# Reshaping a minibinder against a bacterial antibiotic biosynthesis monooxygenase

The starting design was a 73-residue minibinder that laid its second and third helices against a bacterial antibiotic biosynthesis monooxygenase.

Target sequence: MNVYHIWCELKEGARDSEFADAVHAYLGGLKAEGAITGYRLTRRKLGLGHPSLPEWHITIDFEDMAQMDRAFAQVSTRADPVEGLHHAVNSRVGHVFFALYRDFPDPGRVYGEERF

Starting binder: MTKEERFQELADELRRLIEEVKNEPELAEAVQFMRIMIMAAEASGIDIGIQILENSVEQHKAVIERYRRLKAQ

Predicted complex (target, then binder):
Amino acid sequence: MNVYHIWCELKEGARDSEFADAVHAYLGGLKAEGAITGYRLTRRKLGLGHPSLPEWHITIDFEDMAQMDRAFAQVSTRADPVEGLHHAVNSRVGHVFFALYRDFPDPGRVYGEERF
Amino acid sequence: MTKEERFQELADELRRLIEEVKNEPELAEAVQFMRIMIMAAEASGIDIGIQILENSVEQHKAVIERYRRLKAQ
């Protein structure tokens, strides 16, 4: 599994439940279409976490890089309804950073061999 | 520098990184991910797009540097 990680803070004045609804509408729709394998929205609990990590954390699961490519290409067409759903999420976000993770060990990994 | 110029500068830098390593089989997925990040940035508002590209340029420079160290061993 390939996992796209998003940590973000909301813009000043954005409401937490409206952001969550927008995320579930957007990513839930992509999951229902098979564009993504899964997603999860989480929020910092009790204020616990490294200060460099934003309050909100989203993970998006892709079976392979080809699925990821197709999902981002669909969003890049700017066609409704996906554009409207994506905008509802993106417009509420002020600060964001991304990372790509994978299940480990990955297929074909050899013990003691260093590679990407 | 305008935000549009900054965006273009970062996108061009990421394209240069792609060209640098496009023929390295071990980095094929990194090349693909850089192309995806350009699409994601272009699909976003200008401020988020700049953040995506800044993050991607920084990360992929580190990937390429590590790759070169491993090849030299």

All structures and binding outcomes here were predicted by a computer model, not measured.

On binder helix 2, F33, I36, M37 and A40 covered a largely hydrophobic patch around target Y4, M65, M68 and F72. On helix 3, Q51, N55 and Q59 hydrogen-bonded to the backbone of the target strand running from G94 to F98. Farther along, binder V63, R66 and Y67 gathered around target F116.

Each mutant was made from, and compared with, the template, meaning the best design so far. Below, residues belong to the binder unless marked as the target's.

## 1. R66T

R66, on helix 3, formed a salt bridge with target E114 and leaned on target F116. With threonine there, predicted affinity was essentially unchanged, and the template was kept. T66 still touched target F116 but could not make the salt bridge, which suggests that the charge pair contributed little.

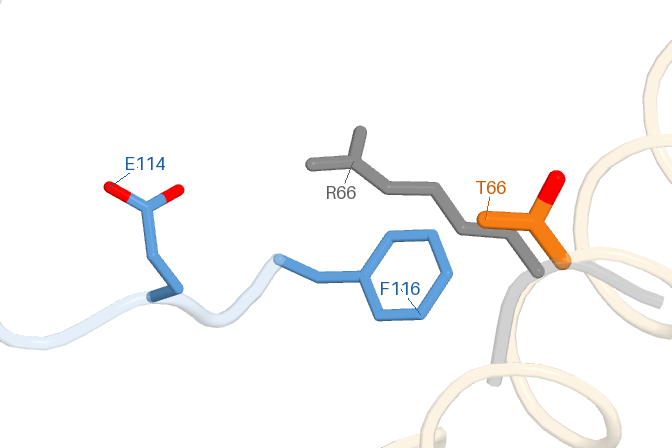
R66T beside target E114 and F116, with the old side chain gray, the new one orange and target residues blue. The close-ups each come from a single predicted structure, whose polar contacts are dashed; only those that persist from model to model count as bonds in the text.

## 2. Q59K

Q59, also on helix 3, hydrogen-bonded to the backbone of target F98. The lysine mutant was far less likely to bind, by the model. K59 found no lasting partner on the target, and an unpaired charge so near a hydrophobic surface was probably costly.

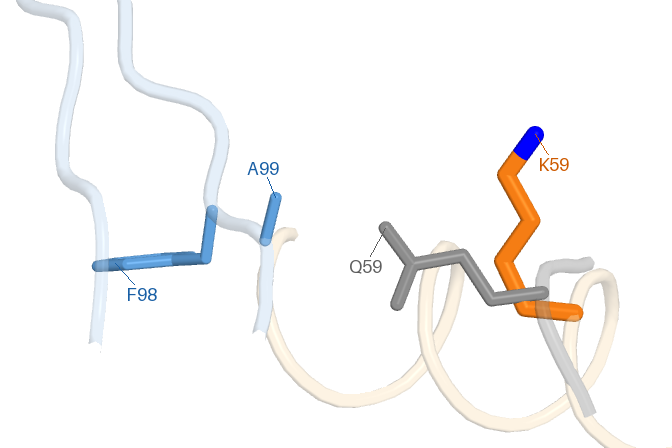
Q59K with target F98 and A99.

## 3. E26F+Q51W

Loop residue E26 grazed target F116, while Q51 hydrogen-bonded to the backbone of target G94 and V96. Predicted affinity fell when both were replaced. F26 met target R115 and W51 lay over target G94, H95 and V96, but the hydrogen bonds vanished and I48 lost touch with target V96. Leaving that strand unpaired may have been the cost, although neither change was tested alone.

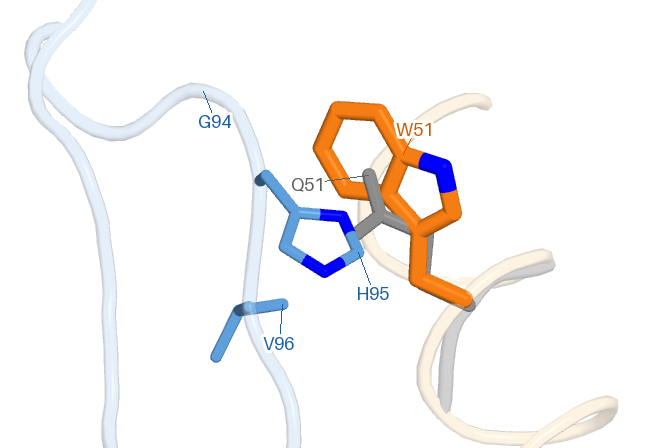
Q51W with target G94, H95 and V96.

## 4. Q32R

On helix 2, Q32 rested against target M65. Arginine lowered predicted affinity. R32 kept that contact, reached target A66 and formed a salt bridge with target D69, so the contacts do not explain the decline.

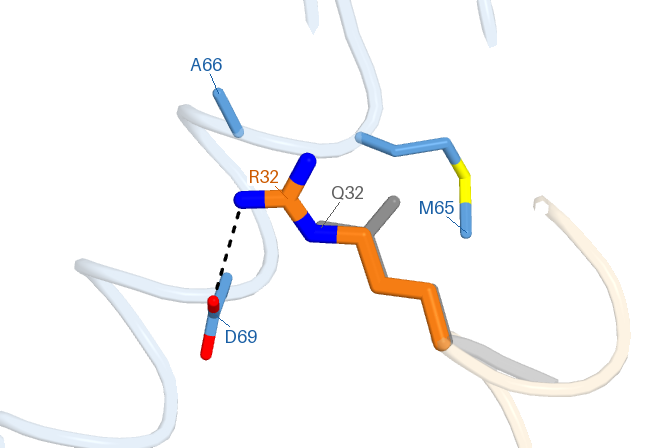
Q32R near target M65, A66 and D69.

## 5. Q59M

Methionine replaced Q59, the hydrogen-bond partner of the target F98 backbone. Predicted affinity rose, and this mutant became the template. M59 packed against target F98; elsewhere, S44 gained a hydrogen bond to target N90 and A43 parted from target S76. Taken with the lysine result, this suggests that position 59 was better used to cover a nonpolar surface than to present a polar group.

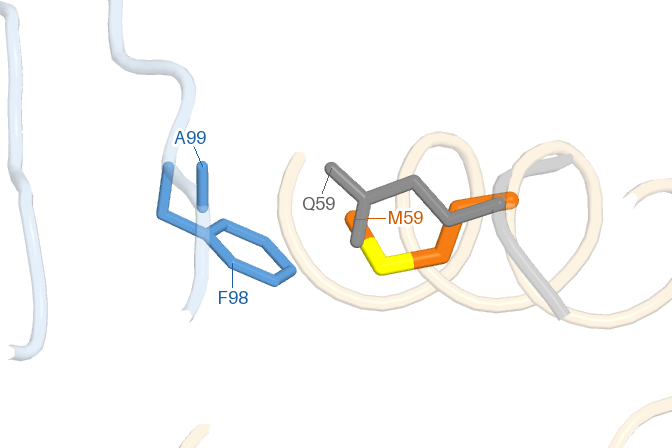
Q59M with target F98 and A99.

## 6. M39R

In the new template, M39 on helix 2 lay against target F72 and A73. The model judged the arginine mutant less likely to bind. R39 instead formed a salt bridge with target D69 and touched target S76, while G45 lost its backbone hydrogen bond to target N90. The charge pair apparently did not repay what was given up.

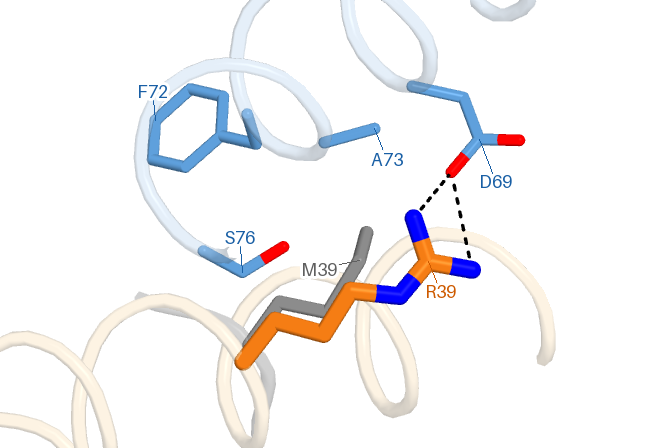
M39R among target D69, F72, A73 and S76.

## 7. I36M

I36 sat in the middle of helix 2's binding face, against target M68, D69 and F72. Predicted affinity dropped with methionine. M36 reached the same residues, but F33 lost target M65, and M39 shifted from target A73 to S76. Compact, branched isoleucine may have fitted this spot without displacing its neighbors.

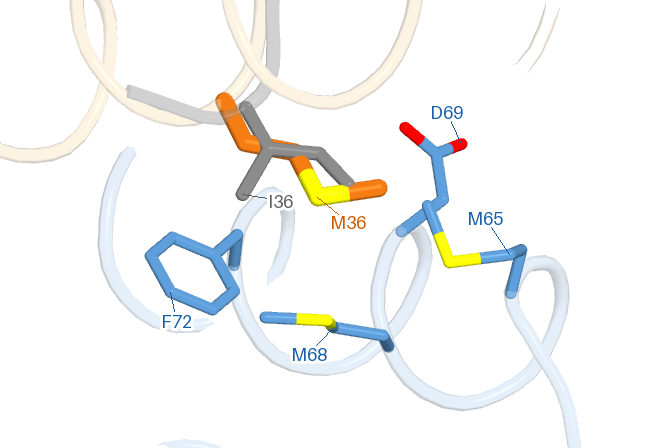
I36M with target M65, M68, D69 and F72.

## 8. I52E+L70D

On helix 3, I52 touched target F98, and L70 touched target E114 and F116. Making both acidic reduced predicted affinity. E52 stayed on target F98, D70 had no stable contact, and gains elsewhere came with the loss of the hydrogen bonds to target N90. A carboxylate beside an aromatic ring, or repulsion from target E114, could have been responsible; the pair cannot separate these effects.

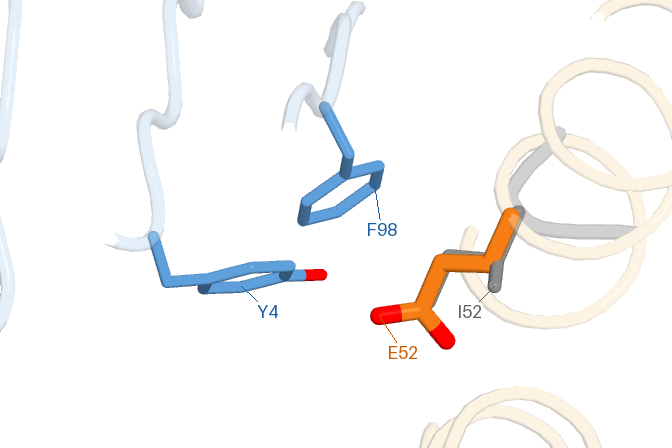
I52E beside target Y4 and F98.

## 9. L70W

L70, which lay against target E114 and F116 near the end of helix 3, was changed to tryptophan. By the model, this mutant was more likely to bind, and it became the template, carrying Q59M with it. W70 kept only target F116 as a partner, and V63 now packed there too. The broad indole ring probably helped enclose that phenylalanine.

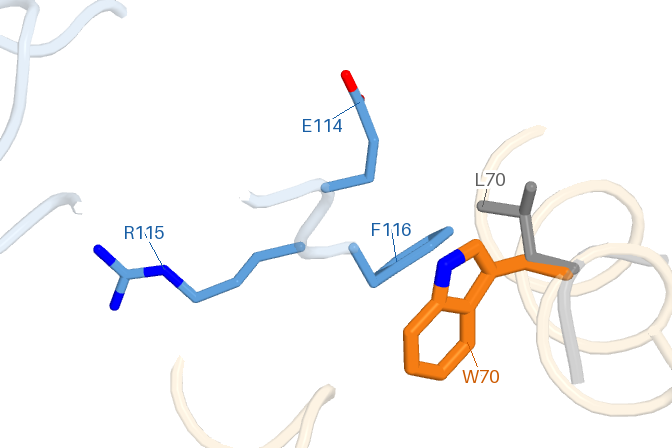
L70W with target E114, R115 and F116.

## 10. G45D

G45, in the loop between helices 2 and 3, hydrogen-bonded through its backbone to target N90. Predicted affinity fell sharply with aspartate. The model could not place this mutant reliably, so its contacts are unknown. The turn may have needed glycine's flexibility, or lacked room for a charged side chain.

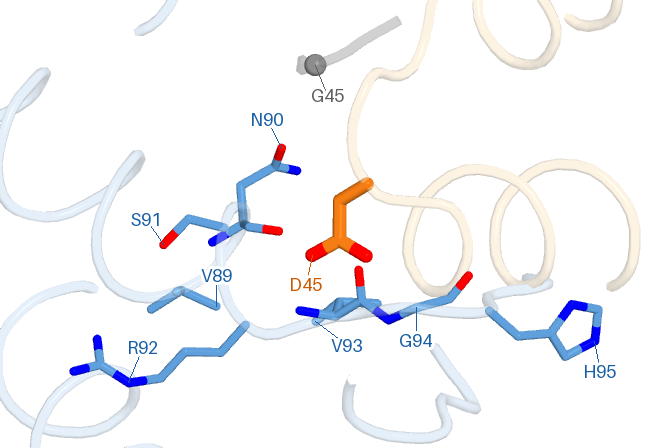
G45D laid onto the template's pose, beside target V89 through H95.

## 11. A40G+N55Q

A40 on helix 2 touched target F72, and in this template N55 rested on target F98 without a hydrogen bond. Predicted affinity increased, and both changes joined the template. G40 only brushed target F72, whereas Q55 hydrogen-bonded to the backbone of target V96 and F98 and packed against target F97 and F98. Glutamine's longer reach is a plausible reason, but its effect was not isolated from that of A40G.

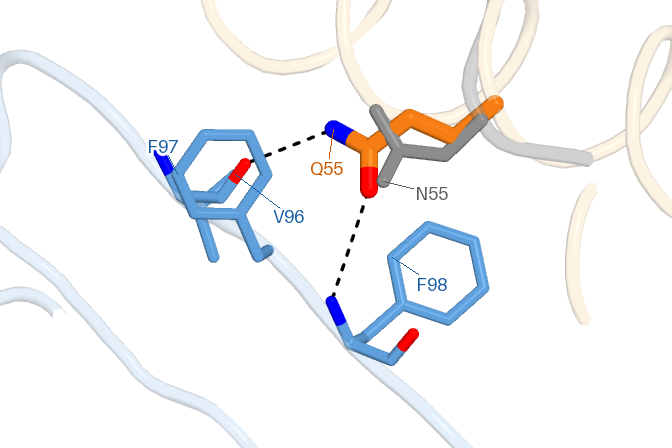
N55Q along target V96, F97 and F98.

## 12. L27F+Q73N

Loop residue L27 contacted target F116, while the terminal Q73 had no regular partner. The double mutant was less likely to bind, according to the model. Neither new residue held a contact, and R66 also lost target F116. Phenylalanine may have been too bulky for that cluster, though Q73N cannot be ruled out.

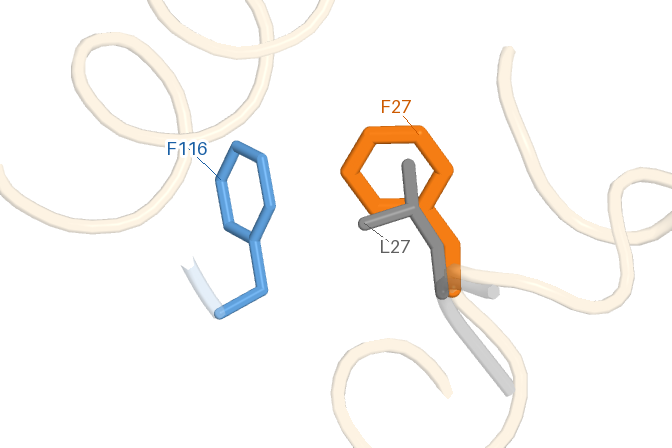
L27F with target F116.

## 13. I36K

Lysine took the place of I36, which packed against target M68, D69 and F72. A large fall in predicted affinity followed. K36 kept those neighbors and added a salt bridge to target D69, but F33 lost target M65, as it had with I36M. Burying a charge in this hydrophobic patch likely compounded a poorer fit.

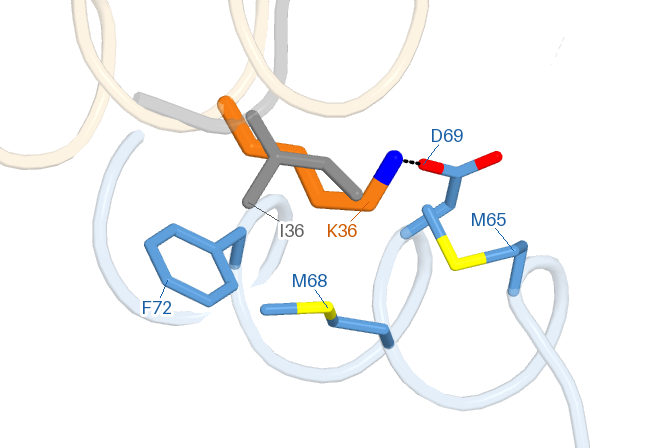
I36K with target M65, M68, D69 and F72.

## 14. V63I

V63 on helix 3 bordered target F116. Isoleucine left predicted affinity about level and was not adopted. I63 made the same contact, so the extra carbon seemed to be tolerated without adding anything.

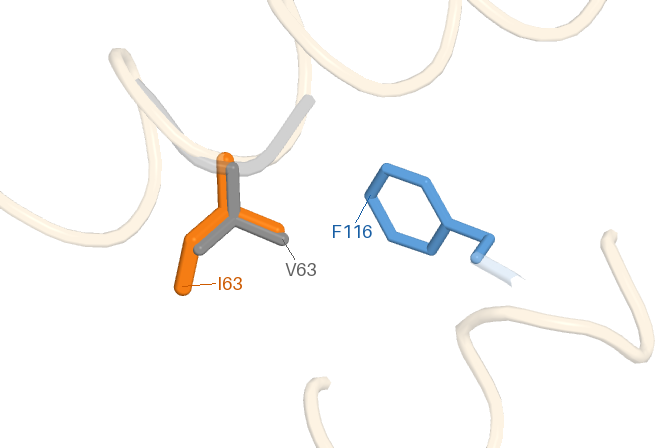
V63I next to target F116.

## 15. M39Y

M39 now spanned target F72, A73 and S76. The model found the tyrosine mutant about as likely to bind, and the template stood. Y39 covered the same residues; S44 gained a backbone hydrogen bond to target R78, while Q55 lost its bond to target F98. Unlike arginine, tyrosine preserved the local packing, which may be why it was tolerated.

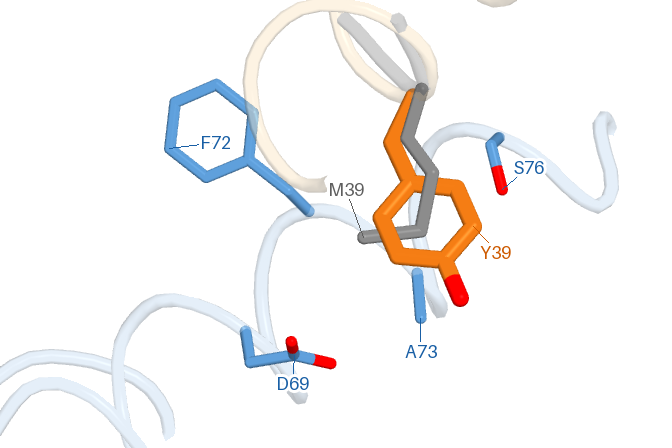
M39Y among target D69, F72, A73 and S76.

## 16. A43V+Q73K

A43, at the end of helix 2, touched target V75, and Q73 made no persistent contact. Predicted affinity held steady, so neither change was carried forward. V43 reached target V75, S76, R78 and H86, K73 remained free, and G45 lost its hydrogen bond to target N90. The gain and the loss may have cancelled.

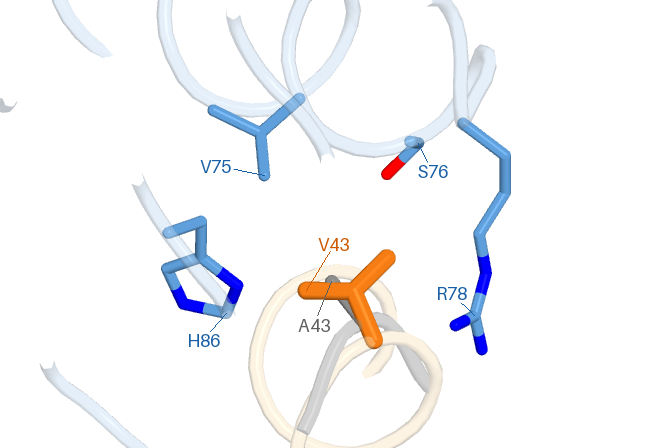
A43V with target V75, S76, R78 and H86.

## The final design and what the target wants

The best design was mutant 11, which carried A40G+N55Q+Q59M+L70W. Its predicted affinity was far above the starting design's, and its interface was modelled with confidence.

Final binder: MTKEERFQELADELRRLIEEVKNEPELAEAVQFMRIMIMGAEASGIDIGIQILEQSVEMHKAVIERYRRWKAQ

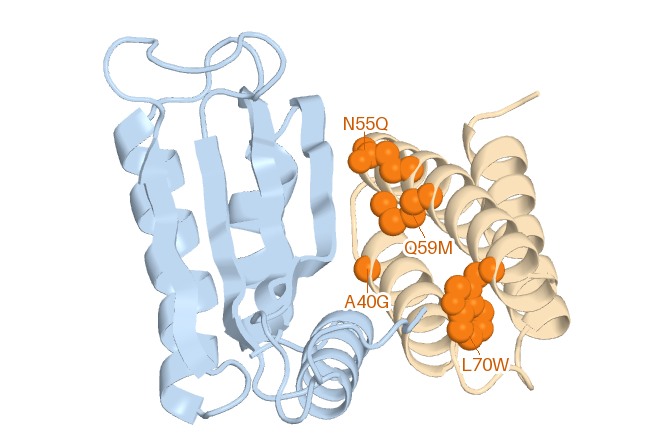
The final complex, with the target pale blue, the binder pale orange and side chains that differ from the start as orange spheres.

On helix 2, the predictions favored a hydrophobic face over target Y4, M65, M68 and F72, built from F33, I36, M37 and M39. Isoleucine was preferred to methionine or lysine at position 36, while position 39 accepted methionine or tyrosine. In the following loop, they favored keeping G45 beside target N90.

Along the target strand, the favored design used glutamines at 51 and 55 to hydrogen-bond to the backbone, with nonpolar I52 and M59 against target F98. Of these positions, only 59 was changed on its own. Around target F116, the model favored a nonpolar enclosure that included L27, valine or isoleucine at 63, Y67 and W70.

The main thing to avoid, by these predictions, was new charge at the interface. Every mutant that introduced it had lower predicted affinity, even when it formed a salt bridge with target D69.